# Antibody Fv variants against 6-carboxy-5,6,7,8-tetrahydropterin synthase

The target was bacterial 6-carboxy-5,6,7,8-tetrahydropterin synthase.

Target sequence: MEIYKDFSFDSAHFLPHVPEGHKCKNMHGHTYRLRVFVKGERHPHLGWIMDFKELKDIINPLIDQLDHKLINDIKGLENPTAENITVWIWDNIKPLLSNLSKIELYETPTTGVIYNGE

Starting Fv, numbered sequentially along each chain: VH: EVQLLESGGGLVQPGGSLRLSCAASGFTFDDYAMSWVRQAPGKGLEWVSSINGYGYSTYYADSVKGRFTISRDNSKNTLYLQMNSLRAEDTAVYYCARGLVKRRYMLFGFGVWGQGTTVTVSS VL: QAVLTQPASLSASPGASASLTCTLRSGFKVSEYAIYWYQQKPGSPPQYLLRYYSDSSKQQGSGVPSRFSGSKDASANAGILLISGLQSEDEADYYCMIEENGVHVFGGGTKLTVL

All structures and binding outcomes here were computed predictions, and none was measured experimentally.

## Step 1: heavy Phe108 to Val

Heavy Phe108, in CDR-H3, lay against target Pro95 and Leu96. Mutating it to Val was predicted to improve binding, and this variant became the working design. Val kept only the Leu96 contact, so a compact hydrophobic side chain may have fitted more comfortably than the ring.

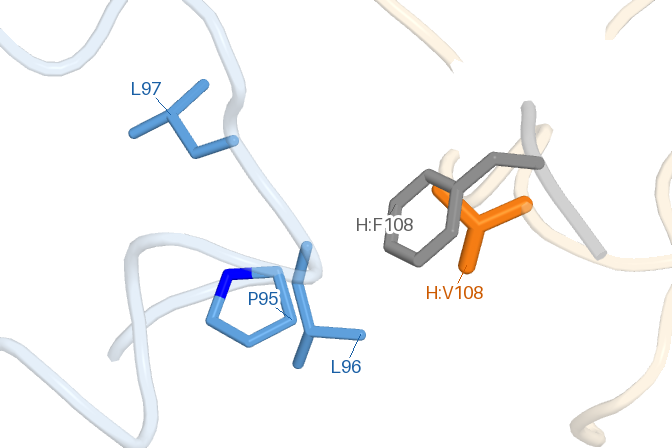
Heavy Phe108 to Val near target Pro95, Leu96 and Leu97, with the old side chain gray, the new one orange and target residues blue. Each close-up shows one of several predicted models, with close polar atoms joined by dashes; the discussion ignores those that don't recur across predictions.

## Step 2: light Glu99 to Tyr

Light Glu99, in CDR-L3, hydrogen-bonded to target Ser98. With Tyr there, predicted affinity fell, and Glu stayed. Tyr only grazed target Pro95 and Ser98. Light Asn101 gained a hydrogen bond to Ser98, but heavy Val108 lost target Leu96. The bulky ring probably suited this spot less well than the carboxylate.

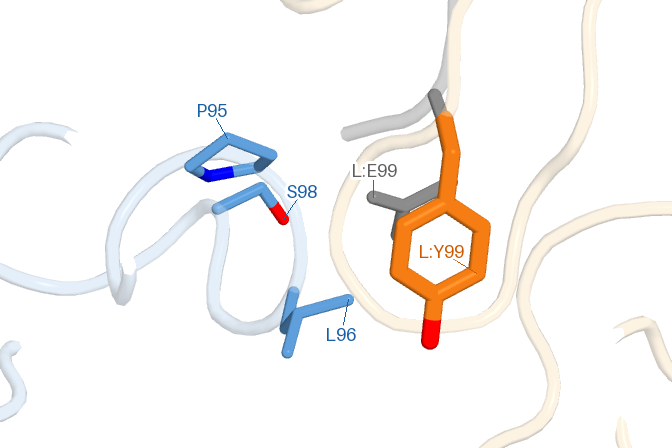
Light Glu99 to Tyr near target Pro95, Leu96 and Ser98.

## Step 3: heavy Arg103 to Phe, light Glu100 to Asn

Heavy Arg103 (CDR-H3) brushed target Asp57 and Pro61, and light Glu100 (CDR-L3) brushed target Ser98. The double mutant was a better predicted binder, and both mutations were carried forward. Phe settled against target Glu54 and Ile58, while Asn remained at the fringe of Ser98. Aromatic packing against the helix plausibly helped, although neither mutation was tested alone.

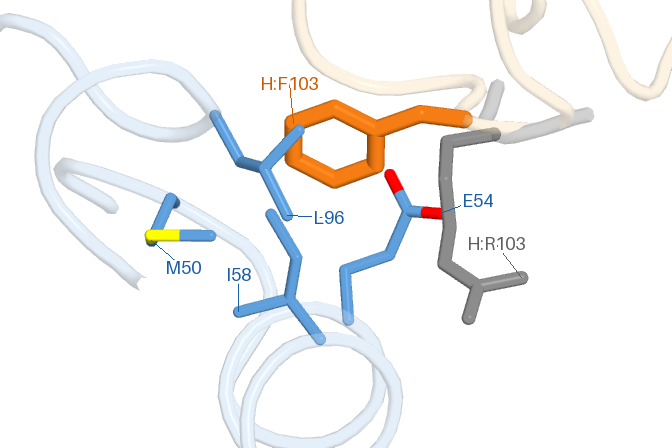
Heavy Arg103 to Phe near target Met50, Glu54, Ile58 and Leu96, with the previous binder superimposed.

## Step 4: light Tyr53 to Arg

Light Tyr53, in CDR-L2, hydrogen-bonded to target Trp90 and nestled against Trp90, Asp91, Lys94 and Pro95. Arg was predicted to impair binding severely and was dropped. The Fv docked differently, with Arg forming a salt bridge to target Asp73. A flexible, charged side chain apparently could not replace the ring that anchored the earlier pose.

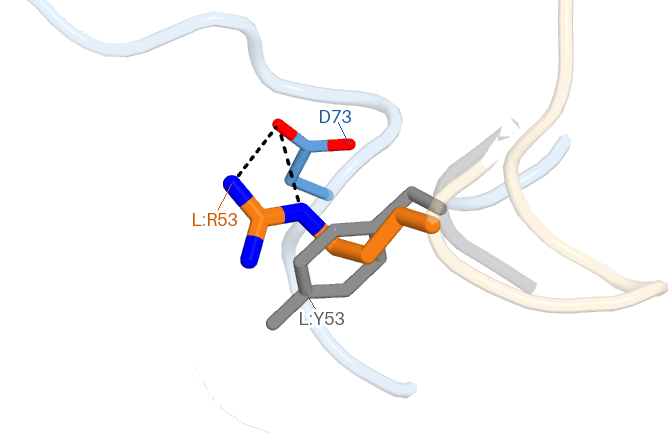
Light Tyr53 to Arg near target Asp73, with the previous binder superimposed.

## Step 5: heavy Tyr105 to Leu

In the working design, heavy Tyr105 (CDR-H3) rested on target Met50 and hydrogen-bonded to target Asn99 and the Ile49 backbone. Its own backbone bonded to target Glu54. The Leu variant was a poorer predicted binder and was set aside. Leu touched Met50 and Glu54 but made none of those bonds, suggesting that hydrophobic contact alone was insufficient.

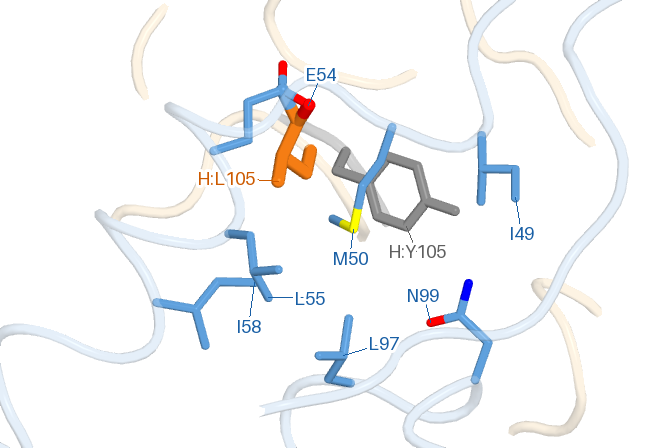
Heavy Tyr105 to Leu near target Ile49, Met50, Glu54 and Asn99.

## Step 6: heavy Leu107 to Asn

Heavy Leu107, in CDR-H3, had no lasting contact with the target. Predicted affinity rose with Asn, which joined the working design. Asn made no consistent contact either, but neighbouring heavy Met106 now reached target Leu97. The benefit was probably indirect, perhaps through the shape of the loop.

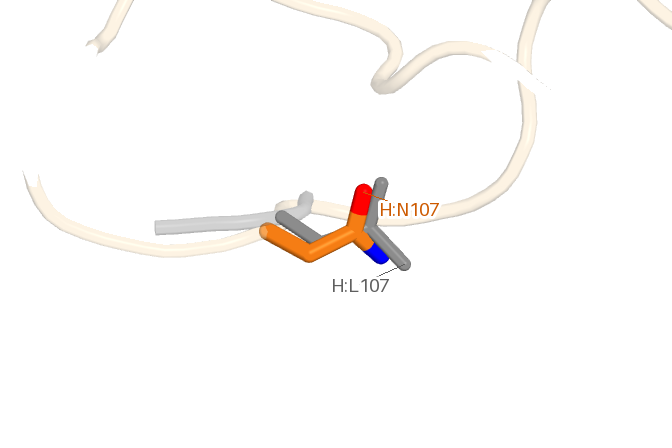
Heavy Leu107 to Asn, with no target residue near enough to draw.

## Step 7: light Glu99 to Tyr

This mutation was repeated on the updated working design, where light Glu99 still bonded to target Ser98. Predicted affinity fell sharply, so Glu was retained. This time Tyr lay against Ser98 and hydrogen-bonded to it, but heavy Tyr105 lost target Leu97 and Asn99, and heavy Met106 lost Leu97. Accommodating the ring seemed to unsettle CDR-H3.

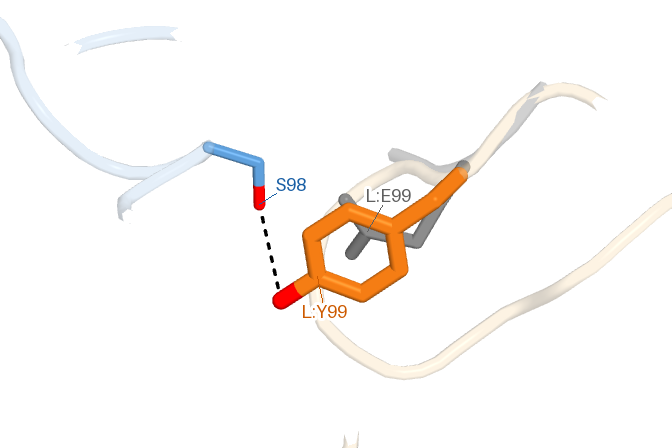
Light Glu99 to Tyr beside target Ser98.

## Step 8: heavy Val108 to Met, light Glu99 to Gln

Heavy Val108 sat against target Leu96, and light Glu99 bonded to target Ser98. Together, the mutations gave a much poorer predicted binder, and neither was kept. Met spread across target Leu96, Leu97 and Ser98, while Gln scarcely reached Ser98. Heavy Tyr105 gained target Ile49, but both it and heavy Met106 lost Leu97, and heavy Tyr56 lost its backbone bond to target His43. Crowding by Met, loss of the carboxylate, or both could have been responsible.

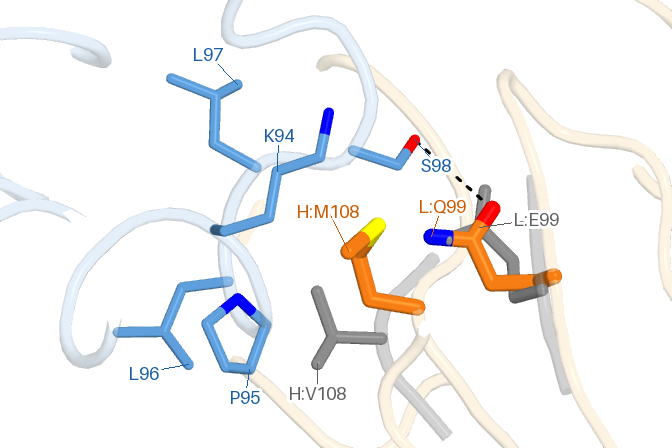
Heavy Val108 to Met and light Glu99 to Gln along target Lys94 through Ser98.

## Step 9: light Arg51 to Asn, light Asn101 to Asp

Light Arg51, in the framework, leaned on target Pro95, and the backbone of light Asn101 (CDR-L3) bonded to target Ser98. The pair was predicted to impair binding greatly and was discarded. The shorter Asn51 made no stable contact, and Asp101 merely skimmed Ser98. Heavy Phe103 also lost target Leu97, and light Tyr36 lost its bond to the Pro95 backbone. Either mutation may have loosened the hold on this segment.

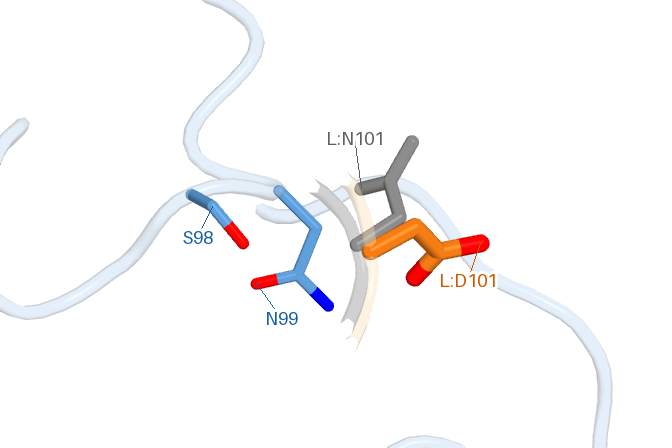
Light Asn101 to Asp near target Ser98 and Asn99.

## Step 10: heavy Tyr105 to Arg, light Gly102 to Ile

Heavy Tyr105 contacted target Met50 and Leu97 and bonded to Asn99, while light Gly102 (CDR-L3) just reached target Ser98. Predicted affinity fell steeply, leaving the working design unchanged. The Fv could not be placed reliably, so no contacts explained the result. A charge beside hydrophobic residues or bulk in place of glycine might each have been costly.

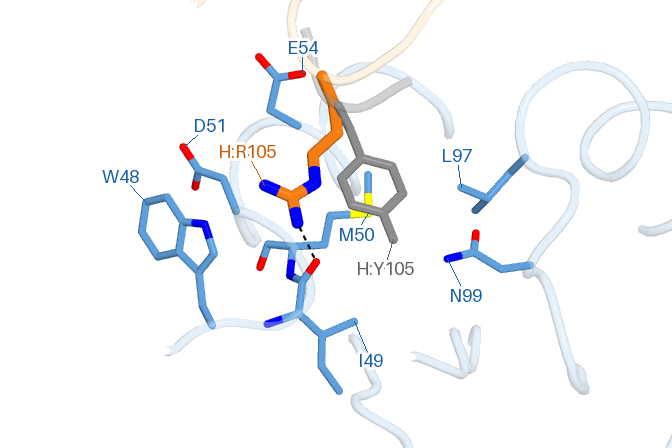
Heavy Tyr105 to Arg with target Met50, Glu54, Leu97 and Asn99.

## Step 11: heavy Met106 to Thr

Heavy Met106, in CDR-H3, lay against target Leu97. Thr made a poorer predicted binder and was not adopted. It only grazed target Leu96, and light Tyr36 lost its bond to the target Pro95 backbone. The short, branched side chain probably lacked the reach of Met.

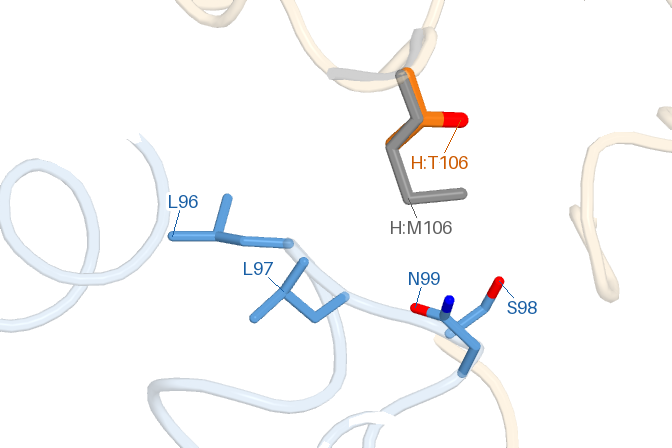
Heavy Met106 to Thr along target Leu96 through Asn99.

## Step 12: heavy Ser57 to Asn

Heavy Ser57, in CDR-H2, made glancing contact with target His43. Asn was predicted to improve binding and entered the working design. It touched His43 just as lightly, so the contacts did not explain the gain.

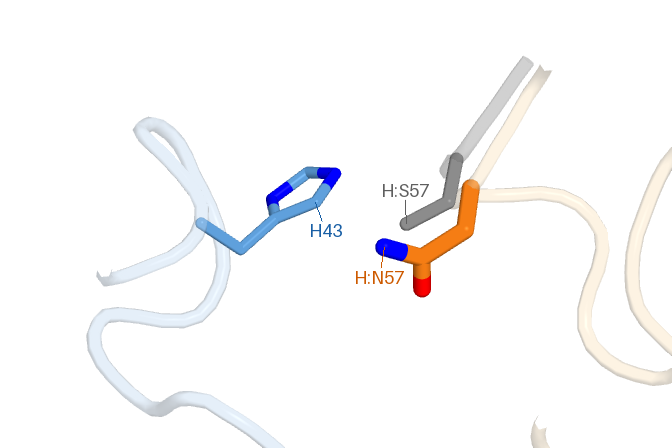
Heavy Ser57 to Asn beside target His43.

## Step 13: light Ser56 to Val

Light Ser56, in CDR-L2, bonded through its backbone to target Asn92. Predicted affinity was essentially unchanged with Val, and Ser stayed. Val preserved the bond and added contacts with target Gly76, Trp88 and Asp91. The backbone may have mattered more here than the side chain.

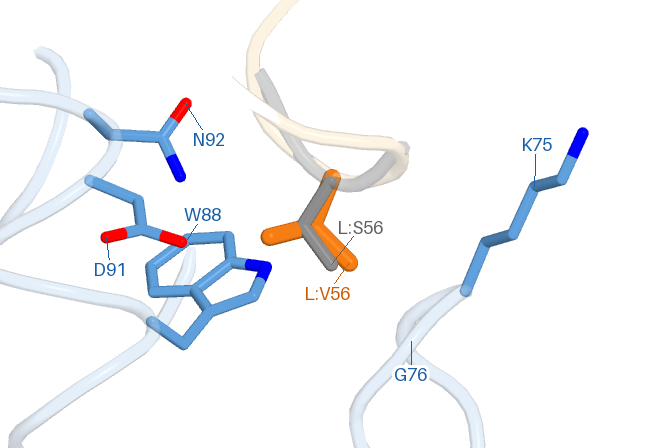
Light Ser56 to Val near target Gly76, Trp88, Asp91 and Asn92.

## Step 14: heavy Tyr54 to Leu, light Tyr53 to Leu

Heavy Tyr54 (CDR-H2) had no persistent target contact, whereas light Tyr53 still engaged target Trp90, Asp91, Lys94 and Pro95. The double mutant was a far poorer predicted binder and was rejected. The Fv adopted another pose, with light Leu53 against target Asp73 and heavy Leu54 still unengaged. Losing light Tyr53 was the likelier cause, given step 4, although this step did not separate the mutations.

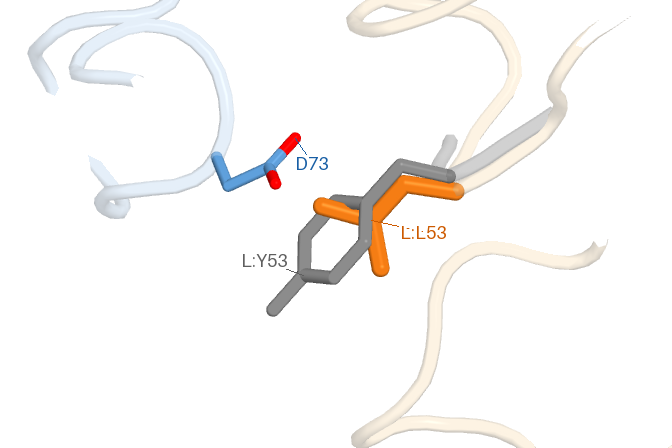
Light Tyr53 to Leu near target Asp73, with the previous binder superimposed.

## Step 15: light Glu99 to Ser

Ser replaced light Glu99, the hydrogen-bond partner of target Ser98. The mutation was predicted to impair binding and was not kept. The new side chain hardly touched Ser98. Taken with the Tyr and Gln variants, this suggested that both the length and charge of Glu suited the position.

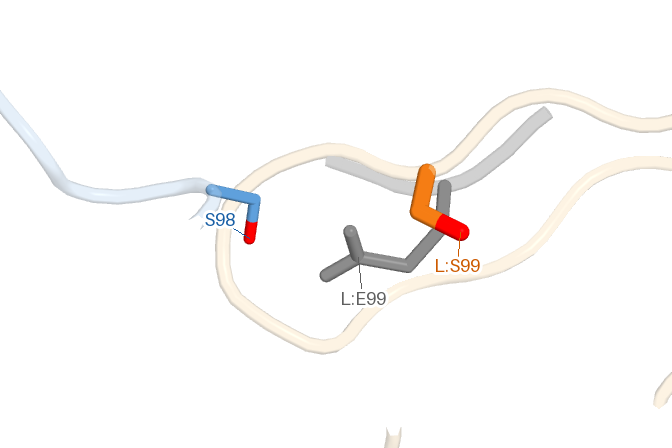
Light Glu99 to Ser beside target Ser98.

## Step 16: heavy Met106 to Thr

Heavy Met106, still against target Leu97, was mutated again with heavy Asn57 now present. Predicted affinity fell substantially, and Met remained. Thr again only brushed target Leu96. Heavy Tyr56 traded its target His43 contacts for a hydrogen bond to Glu54, heavy Phe103 lost Glu54, and heavy Tyr105 gained target Asp57 and Ile58. Met may therefore have helped hold the heavy loops in position.

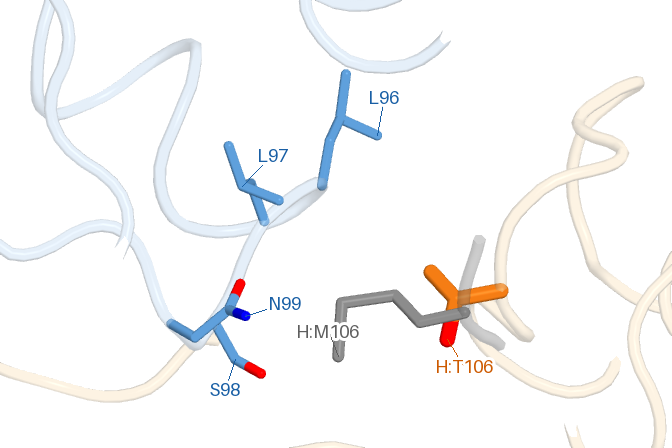
Heavy Met106 to Thr near target Leu96, Leu97, Ser98 and Asn99.

## The final design

The best design came from step 12. It combined heavy Ser57 to Asn, Arg103 to Phe, Leu107 to Asn and Phe108 to Val with light Glu100 to Asn. It was a far better predicted binder than the start, with a confidently modelled interface.

Final sequence: VH: EVQLLESGGGLVQPGGSLRLSCAASGFTFDDYAMSWVRQAPGKGLEWVSSINGYGYNTYYADSVKGRFTISRDNSKNTLYLQMNSLRAEDTAVYYCARGLVKFRYMNVGFGVWGQGTTVTVSS VL: QAVLTQPASLSASPGASASLTCTLRSGFKVSEYAIYWYQQKPGSPPQYLLRYYSDSSKQQGSGVPSRFSGSKDASANAGILLISGLQSEDEADYYCMIENNGVHVFGGGTKLTVL

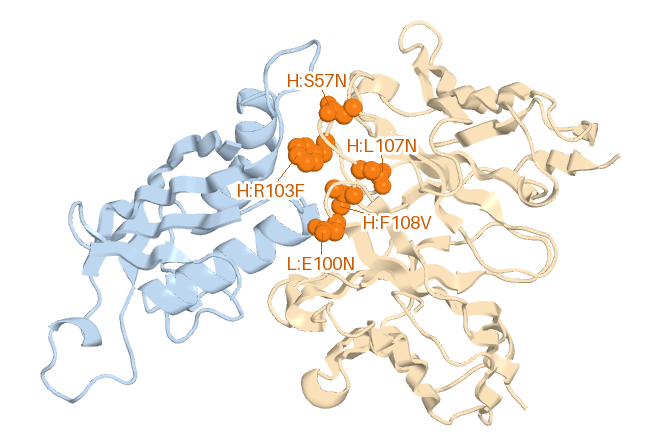
The final complex, with the target pale blue, the binder pale orange and side chains that differ from the start as orange spheres.

## What the target wants from a binder

On the light chain, the predictions favored Tyr53, a hydrogen-bonding aromatic lying along the target helix from Trp90 to Pro95. Light Ser54, Ser56 and Ser57 added hydrogen bonds at target Asp91 and Asn92, while light Ala34, Tyr36 and Arg51 surrounded target Pro95. Target Ser98 was best met by the carboxylate of light Glu99 and the backbone of light Asn101.

On the heavy chain, they favored largely hydrophobic side chains over target Met50, Ile58, Leu96 and Leu97: hydrogen-bonding Tyr105, long Met106, compact Val108 and probably aromatic Phe103. Polar Asn was preferred at heavy positions 57 and 107 despite little direct contact.

The predictions argued against removing the rings of light Tyr53 or heavy Tyr105, shortening heavy Met106, or replacing light Glu99. Extra contacts at a mutated position did not guarantee higher predicted affinity, especially when neighbouring residues lost theirs.